# Side-chain chemistry of a nanobody interface with a Paenibacillus protein

A surface that mixes charged, polar and aromatic groups poses a problem of chemical matching. A binder must cover the nonpolar patches while compensating the polar groups for the water it displaces. The site studied here, on a carbohydrate-binding domain-containing protein from Paenibacillus, is such a surface, formed by loops, strands and a short helical stretch. All structures and outcomes are computed rather than measured, and may be mistaken.

Target sequence: MRYVCRKVEGPIESVKWDGLEAVSLVQVVSGEAARLQTSVKVCWSEDALMVRFDCEDDHRVATMTERDAPLYQEDVVEIFLDAAGKGRQYREFVISPRNIVYDASIGNDGEGNIDINVGWNAEGLQTSVIEGESGAWACELYIPFINFDAVPVVGTEWRSNMYRIDDDKQGNRHFWSWSPIGSVHFHLPKHFGTLVFAE

Starting nanobody: QVQLVESGGGLVRTGGSLRLSCAASGSTSRNYMVKWYRQAPGLQREWIATIISRGATRYASSVEGRFTGSRENEETVYLYLNNLEPEDTAVYYCEVFVYLTYEFYWGQGTQVTVSS

Co-folded model of the target and the binder:
């Protein structure tokens, strides 16, 4: 899976999202269509990665109100960013429909041992949740590059995946991703897609 | 490895109460989700309650106001069934999802029978 991440000017508020290519999330295990459409767009500026999720929705489950609460137990969107591309050290960003943030630094030794540092907090991270019609919602993230070991240039490739967890009215949890991974275990970086930084 | 033991089912009259328990032992850590389901003969399994690690609970509309879930400790979750009706007769199951290992576990079920 590859996504061409276009460079844009100005702050996230000025991004013309309608002009950018979208990816759709699919069932994380099978790769089949999700019951609710989720479209994701990614672009970058000199200073930050900018991400927008557009979520169809019919039932929201989001009760937590504290930063770094375990939001992934309820409805969320997520992005994993592996700037080095080695599957060893990456950042996890989790946003609820209430605009509550969970961010963490992940160590993954590739042997099944995962170290989650919830105490890591992204500097200058900005998030918003925007209400749409008929229960739909959008989430925007502004993620400054100061939170990574290197600033991308044109031609840089990052490894990434994008996820959504959705509880339905029947209490079933649904797990969706950009790059299907064959498992509900989101920390499998060998299955991540590639963000290609471009003009 | 997680082992689940459901208990607390039994025979009760209409209007009665029961307390079901879901005891999870092994390498669950504190970070797991418990869901309760029930299945009456000839019907599909129905979700009835979700209890998450921070104590928040959610209920299916069919049981809201009558059933209450709570986390007793790191290993045990209760489901209080109040004002039981014959339509509540089913086998009740707990499901544990362990976030660290991304594994699902199911108990063997506990029978609840509500007599007229």
């Amino acid at each position: 899976m590859r996504y061409v991440c276009r460079k844009v000017e100005g702050p996230i508020e000025s991004v013309k999202w309608d002009g950018l290519e979208a990816v759709s999330l699919v069932q994380v295990v099978s790769g089949e269509a999700a019951r609710l459409q989720t479209s994701v767009k990614v672009c970058w500026s000199e200073d930050a990665l900018m991400v927008r999720f557009d979520c169809e929705d019919d039932h929201r489950v989001a009760t937590m109100t504290e930063r770094d609460a375990p939001l992934y137990q309820e409805d969320v969107v997520e992005i994993f960013l592996d700037a080095a591309g080695k599957g060893r050290q990456y950042r996890e960003f989790v946003i609820s429909p209430r605009n509550i943030v969970y961010d963490a630094s992940i160590g993954n030794d590739g042997e099944g041992n995962i170290d989650i540092n919830v105490g890591w907090n992204a500097e200058g991270l900005q998030t918003s949740v925007i209400e749409g019609e008929s229960g739909a919602w959008a989430c925007e993230l502004y993620i400054p590059f100061i939170n990574f070991d290197a600033v991308p240039v044109v031609g840089t490739e990052w490894r990434s995946n994008m996820y959504r967890i959705d509880d339905d009215k029947q209490g079933n949890r649904h797990f969706w991703s950009w790059s299907p991974i064959g498992s509900v275990h989101f920390h499998l970086p060998k299955h991540f897609g590639t963000l290609v930084f471009a003009e | 490895q997680v082992q689940l033991v459901e208990s607390g089912g039994g025979l009760v009259r209409t209007g009665g109460s029961l307390r079901l328990s879901c005891a999870a032992s092994g390498s669950t850590s504190r970070n797991y989700m418990v869901k309760w389901y029930r299945q009456a003969p000839g019907l599909q399994r129905e979700w009835i309650a979700t209890i998450i690690s921070r104590g928040a609970t959610r209920y299916a509309s069919s049981v809201e106001g009558r059933f209450t879930g709570s986390r007793e400790n790191e290993e045990t979750v209760y489901l209080y069934l109040n004002n039981l009706e014959p339509e509540d007769t089913a086998v009740y199951y707990c499901e544990v999802f362990v976030y660290l290992t991304y594994e699902f576990y199911w108990g063997q079920g506990t029978q609840v029978t509500v007599s007229s």

Residues are numbered sequentially along each chain, without an antibody numbering scheme. Every mutation is in the binder, mostly in its recognition loops, CDR1 to CDR3. Each trial modifies the current lead, the best design up to that point, and is compared with it.

## Trial 1. R58I/Y102F

R58I/Y102F likely makes the binder looser than the starting design. In CDR2, Arg58 lies against target Val61 and forms a salt bridge with target Asp167, while Tyr102 in CDR3 rests on target Val184, His185 and His187. The variant cannot be placed reliably on the target. Isoleucine cannot pair with a carboxylate, which is a plausible cause, although the tyrosine hydroxyl disappears at the same time.

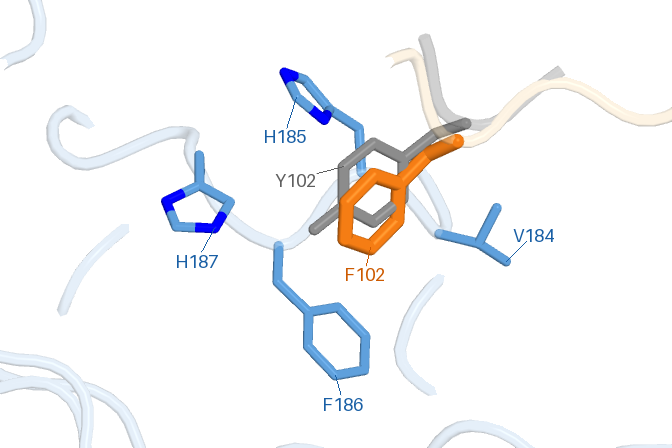
Y102F beside target Val184, His185, Phe186 and His187, with the old side chain gray, the new one orange and the target's residues blue. Here and below, any dashes link polar atoms that lie close in one sampled model; some don't hold up in repeat predictions, and the text doesn't count them.

## Trial 2. N31D

N31D is expected to strengthen binding greatly, and becomes the current lead. Asn31 in CDR1 hydrogen-bonds to Tyr72 and Gln73 of the target's helical stretch, and Asp31 keeps the same partners. The contacts therefore do not explain the gain. Aspartate has nearly the shape of asparagine, and its negative charge may make it a better hydrogen-bond acceptor here.

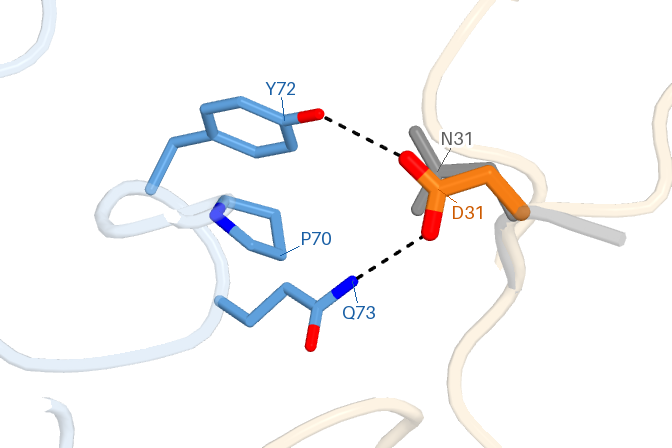
N31D with target Pro70, Tyr72 and Gln73.

## Trial 3. K35A/Y102K

The interaction between the target and the K35A/Y102K variant is predicted to suffer severely. In the lead, binder Lys35 hydrogen-bonds to the backbone of target Gly171 and lies along target Arg173, while binder Tyr102 covers the target loop from Val184 to His187. No dependable binding geometry emerges for the variant. Alanine cannot supply the lysine's bond, and Lys102 brings charge to a partly nonpolar patch; either could be responsible.

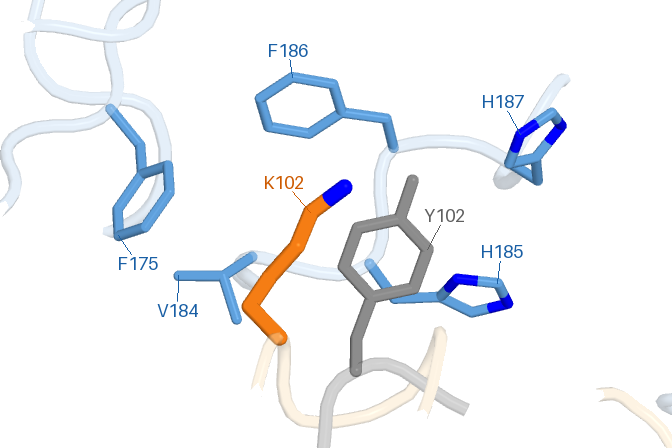
Y102K with target Phe175, Val184, His185, Phe186 and His187.

## Trial 4. D31Q/M33T

D31Q/M33T likely makes the binder much looser than the current lead. In CDR1, Asp31 bonds to target Tyr72 and Gln73, and Met33 lies against target Gln73 and Arg173. The variant's position on the target is uncertain. Glutamine is longer than aspartate and neutral, while threonine lacks methionine's flexible reach, so both changes may disturb the fit around target Gln73.

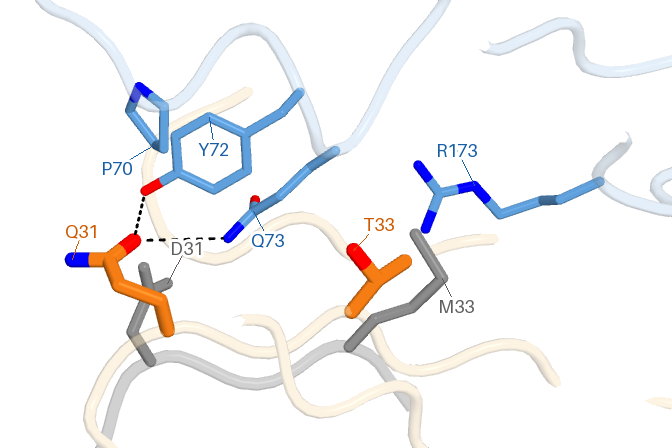
D31Q/M33T with target Pro70, Tyr72, Gln73 and Arg173.

## Trial 5. R54G/L100G

R54G/L100G is expected to weaken binding greatly. Arg54 in CDR2 forms a salt bridge with target Glu66 and leans on target Pro70, whereas Gly54 only grazes target Gln73. In CDR3, Gly100 gives up the leucine's light contact with target Ile114, Ile116 and His185. Binder Ile52 also leaves target Glu74, and binder Ala56 loses its hold on target Thr63. Glycine removes contact surface and adds flexibility, which may explain why the losses spread to neighbors.

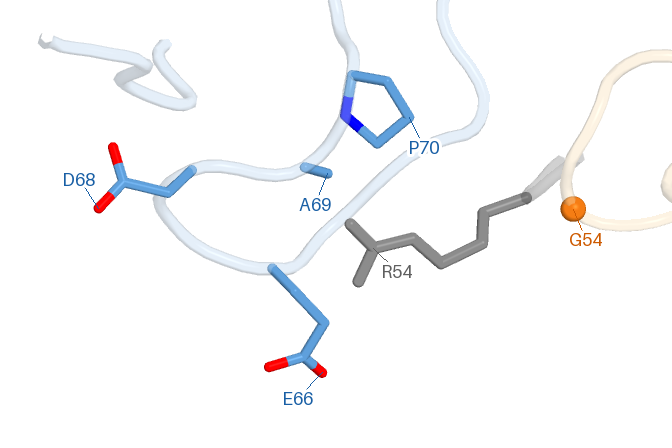
R54G with target Glu66, Asp68, Ala69 and Pro70.

## Trial 6. A56L/F97N

The modelled interaction with the A56L/F97N variant suffers badly. Ala56 in CDR2 sits against target Thr63 and bonds to it through the backbone, while Phe97 in CDR3 just reaches target Arg173. The variant adopts no trustworthy pose. Leucine may crowd the close approach to Thr63, or asparagine may fail to support CDR3 as an aromatic ring does.

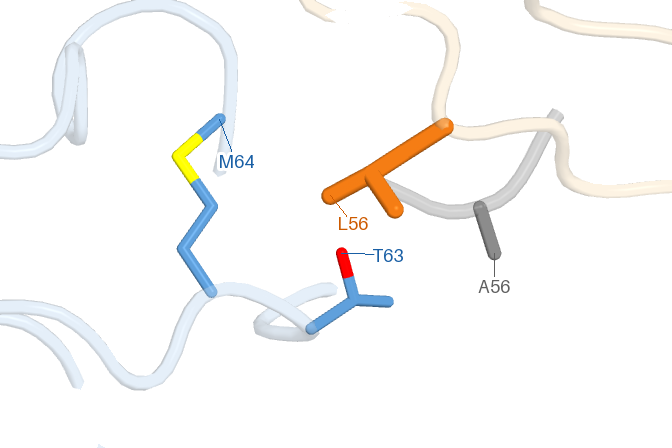
A56L with target Thr63 and Met64.

## Trial 7. Y99R/Y102F

Y99R/Y102F likely gives a far looser binder than the current lead. Tyr99 in CDR3 rests against target Tyr72 and Gln73; Arg99 retains Tyr72 and forms salt bridges with target Glu78 and Glu92. Phe102 preserves the tyrosine's contacts. Elsewhere, binder Phe104 gains target Val184, but binder Ala56 loses its backbone bond to target Thr63. The new ion pairs may not repay the cost of stripping water from their charges, although the two mutations cannot be judged separately.

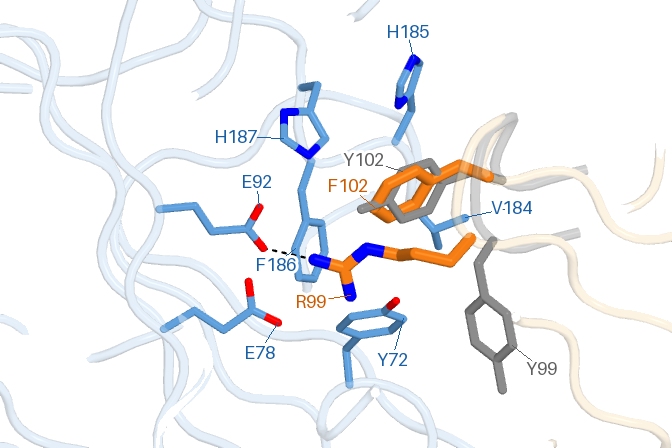
Y99R/Y102F with target Tyr72, Glu78, Glu92, Val184, His185, Phe186 and His187.

## Trial 8. Y32P/Y99H

Y32P/Y99H is expected to strengthen binding, and both mutations are carried forward. Tyr32 in CDR1 has no persistent target contact, whereas Pro32 brushes target Gln73. His99 keeps a ring against target Tyr72 but releases Gln73. The backbone of binder Asp31 now bonds to Gln73 as binder Ser53 lets go of it, and binder Phe104 meets target Phe175. Proline may hold CDR1 in a useful shape, or the smaller ring at 99 may fit better; the gain belongs to the pair.

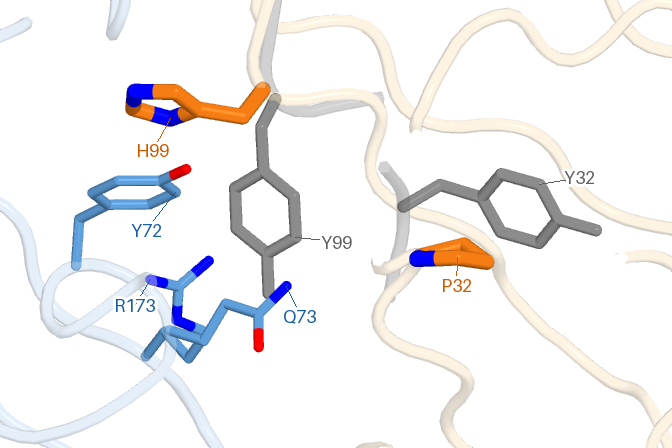
Y32P/Y99H with target Tyr72, Gln73 and Arg173.

## Trial 9. Y102G

The interaction with the Y102G variant is predicted to benefit, making it the current lead. Gly102 keeps only faint contact with target Val184 and His185, where tyrosine covers the loop through His187. However, binder Phe97 now settles against target Phe175 and Val184, while binder Phe104 leaves Phe175. Binder Arg54 also reaches target Ala69. Removing the side chain may let CDR3 seat itself better, so a residue with extensive contacts is not necessarily a helpful one.

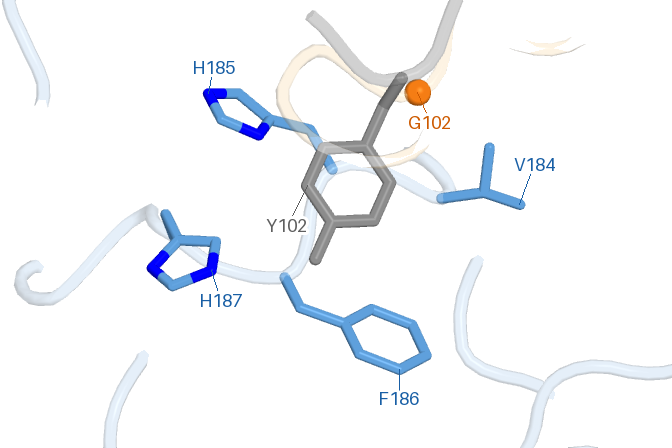
Y102G with target Val184, His185, Phe186 and His187.

## Trial 10. S53N/F104W

S53N/F104W likely loosens the binder relative to the current lead. Ser53 in CDR2 skims target Gln73, and Asn53 extends this weak contact to target Met64 and Pro70. In CDR3, Trp104 lies against target Phe175, replacing phenylalanine's marginal contact with target Val184. Binder Lys35 also regains target Arg173. These added contacts do not account for the decline, though either larger side chain could strain the fit.

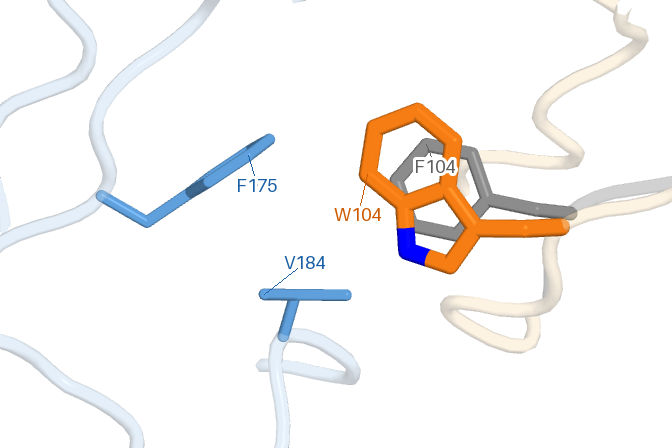
F104W with target Phe175 and Val184.

## Trial 11. I52T/R54L

I52T/R54L is expected to leave binding essentially unchanged, and is not retained. In CDR2, Thr52 contacts target Met64 in place of the isoleucine's partners, Gln73 and Glu74. Leu54 gives up target Ala69 and the Glu66 salt bridge, but lies against Met64 and Pro70. Binder Asp31 and Ser53 regain hydrogen bonds to target Tyr72 and Gln73, respectively, while binder Ala56 leaves target Thr63. Gains and losses appear to cancel, suggesting that this salt bridge is replaceable.

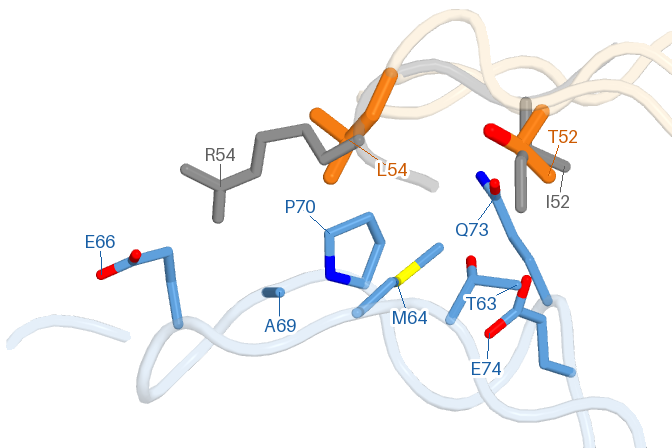
I52T/R54L with target Thr63, Met64, Glu66, Ala69, Pro70, Gln73 and Glu74.

## Trial 12. D31Y

The predicted interaction with the D31Y variant suffers greatly. In the current lead, Asp31 rests against target Pro70 and bonds through its backbone to target Gln73. Tyr31 keeps that bond but loses Pro70, and binder Ser53 gains a backbone bond to Gln73. Such modest changes hardly explain so large an effect. Together with N31D, the result suggests that this position prefers a small, negatively charged side chain.

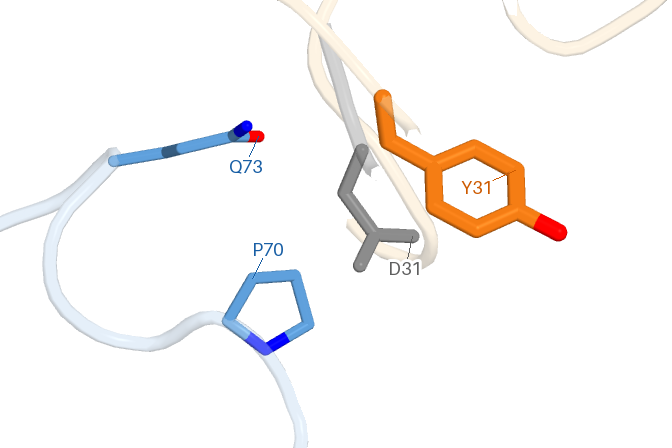
D31Y with target Pro70 and Gln73.

## Trial 13. G55T/R58N

G55T/R58N likely makes the binder much looser than the current lead. In CDR2, Gly55 passes close to target Thr63 and Met64, and Arg58 engages target Val61 and Asp167. No reliable complex is obtained for the variant. Asparagine, like isoleucine in trial 1, lacks arginine's length and charge, which points to that salt bridge as important. Threonine could equally distort a turn that needs glycine.

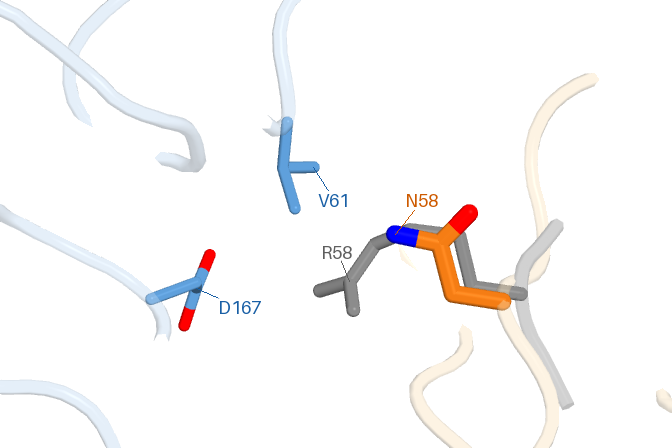
R58N with target Val61 and Asp167.

## Trial 14. D31E/L100H

D31E/L100H is expected to weaken binding. Glu31 keeps the backbone bond to target Gln73 but loses target Pro70. His100 retains the backbone bond to target His185, trades target Ile114 for Ile116, and hydrogen-bonds to target Tyr72. Binder Ser53, His99 and Phe104 gain contacts, while binder Arg54 loses Pro70 and binder Ala56 its bond to target Thr63. Glutamate may be too long despite its charge, or histidine too polar beside the target's isoleucines.

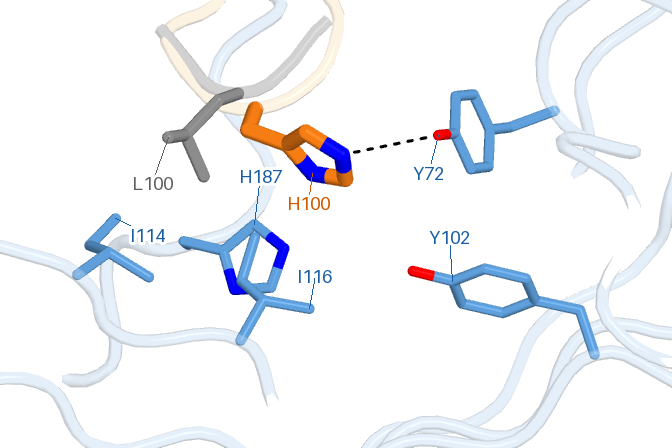
L100H with the target's Tyr72, Tyr102, Ile114, Ile116 and His187.

## Trial 15. T101S

The modelled interaction with the T101S variant is essentially unaffected, and the current lead stands. Threonine and serine at this CDR3 position both make only glancing contact with target His185. The lost methyl group appears to contribute little, as suits a position at the edge of the interface.

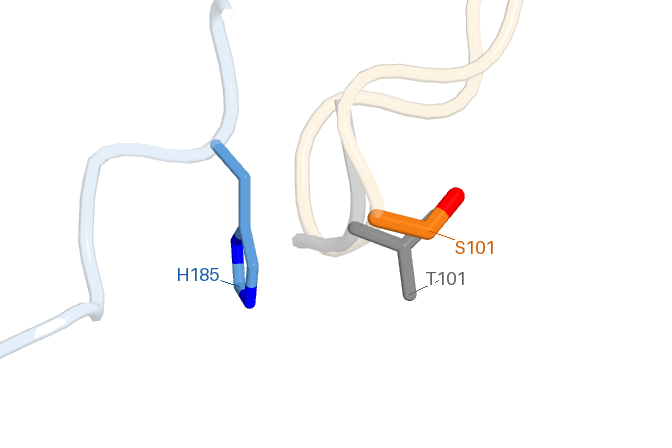
T101S with target His185.

## Trial 16. R54K/F104I

R54K/F104I likely yields a looser binder than the current lead. Lys54 keeps a positive charge but only just reaches target Glu66, losing arginine's salt bridge and its contact with target Ala69 and Pro70. Ile104 loses the phenylalanine's slight contact with target Val184. Since leucine at 54 is tolerated in trial 11, covering Pro70 may matter more than charge, although the change at 104 could also explain the result.

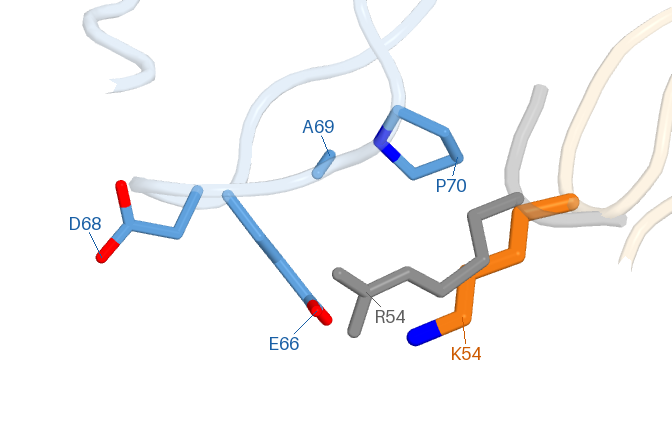
R54K with target Glu66, Asp68, Ala69 and Pro70.

## Trial 17. I52N/T101I

I52N/T101I is expected to strengthen binding, and becomes the current lead. Whereas Ile52 merely lies against target Gln73 and Glu74, Asn52 hydrogen-bonds to target Thr63 and Glu74 and contacts Met64. Ile101, like threonine, only grazes target His185. Binder Ser53 recovers its bonds to Gln73 and binder His99 reaches target Phe186, while binder Arg54 loses target Ala69 and binder Ala56 its backbone bond to Thr63. An amide that satisfies these polar neighbors is a plausible source of the gain, but neither mutation is tested alone.

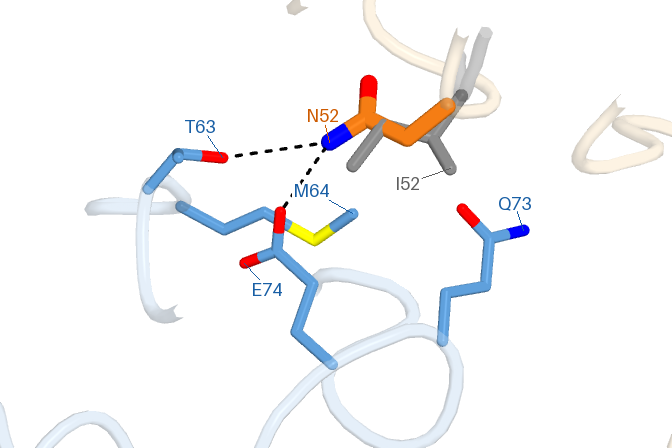
I52N with target Thr63, Met64, Gln73 and Glu74.

## The resulting design and the preferences of the site

The best design overall carries N31D/Y32P/I52N/Y99H/T101I/Y102G. It is predicted to bind far better than the starting nanobody, and its interface is modelled with confidence.

Final sequence: QVQLVESGGGLVRTGGSLRLSCAASGSTSRDPMVKWYRQAPGLQREWIATINSRGATRYASSVEGRFTGSRENEETVYLYLNNLEPEDTAVYYCEVFVHLIGEFYWGQGTQVTVSS

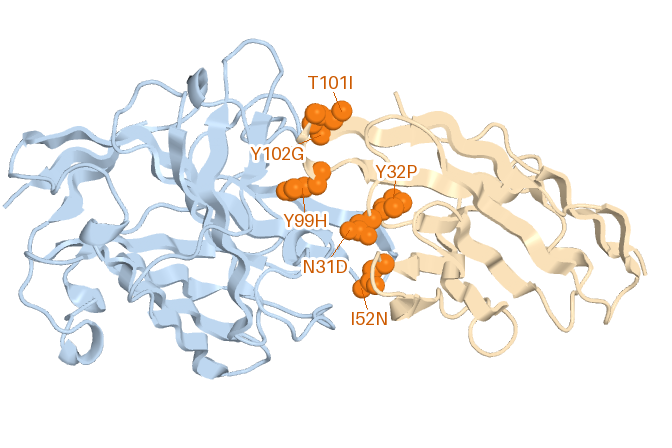
The whole final complex, with the target pale blue, the binder pale orange and the side chains that differ from the start as orange spheres.

Around target Gln73 and Glu74, the predictions favor compact polar side chains on the binder: aspartate at 31 most clearly, with asparagine at 52 and serine at 53. Binder Met33 lies against target Gln73 and Arg173, and binder Lys35 and framework Trp47 meet the target at Gly171. The results also favor keeping binder position 54 able to cover target Pro70, small residues at 55 and 56 beside target Thr63, and arginine at 58 opposite target Asp167, although these inferences rest on paired mutations.

In CDR3, the predictions favor rings and nonpolar side chains placed against the target's own. Binder Phe97 meets target Phe175 and Val184, with binder Phe104 also on Val184. Binder His99, adopted together with Pro32, meets target Tyr72 and Phe186, and binder Leu100 meets target Ile114, Ile116 and His187. Glycine is preferred to tyrosine at 102, while 101 appears permissive.

The predictions argue against a bulky residue at binder position 31 and, less directly, against removing Lys35 or Arg58, or stripping 54 and 100 to glycine together. They also caution against adding bulk or charge merely to gain contacts, since the variants containing Arg99 and Trp104 both form new interactions and are still expected to bind less well.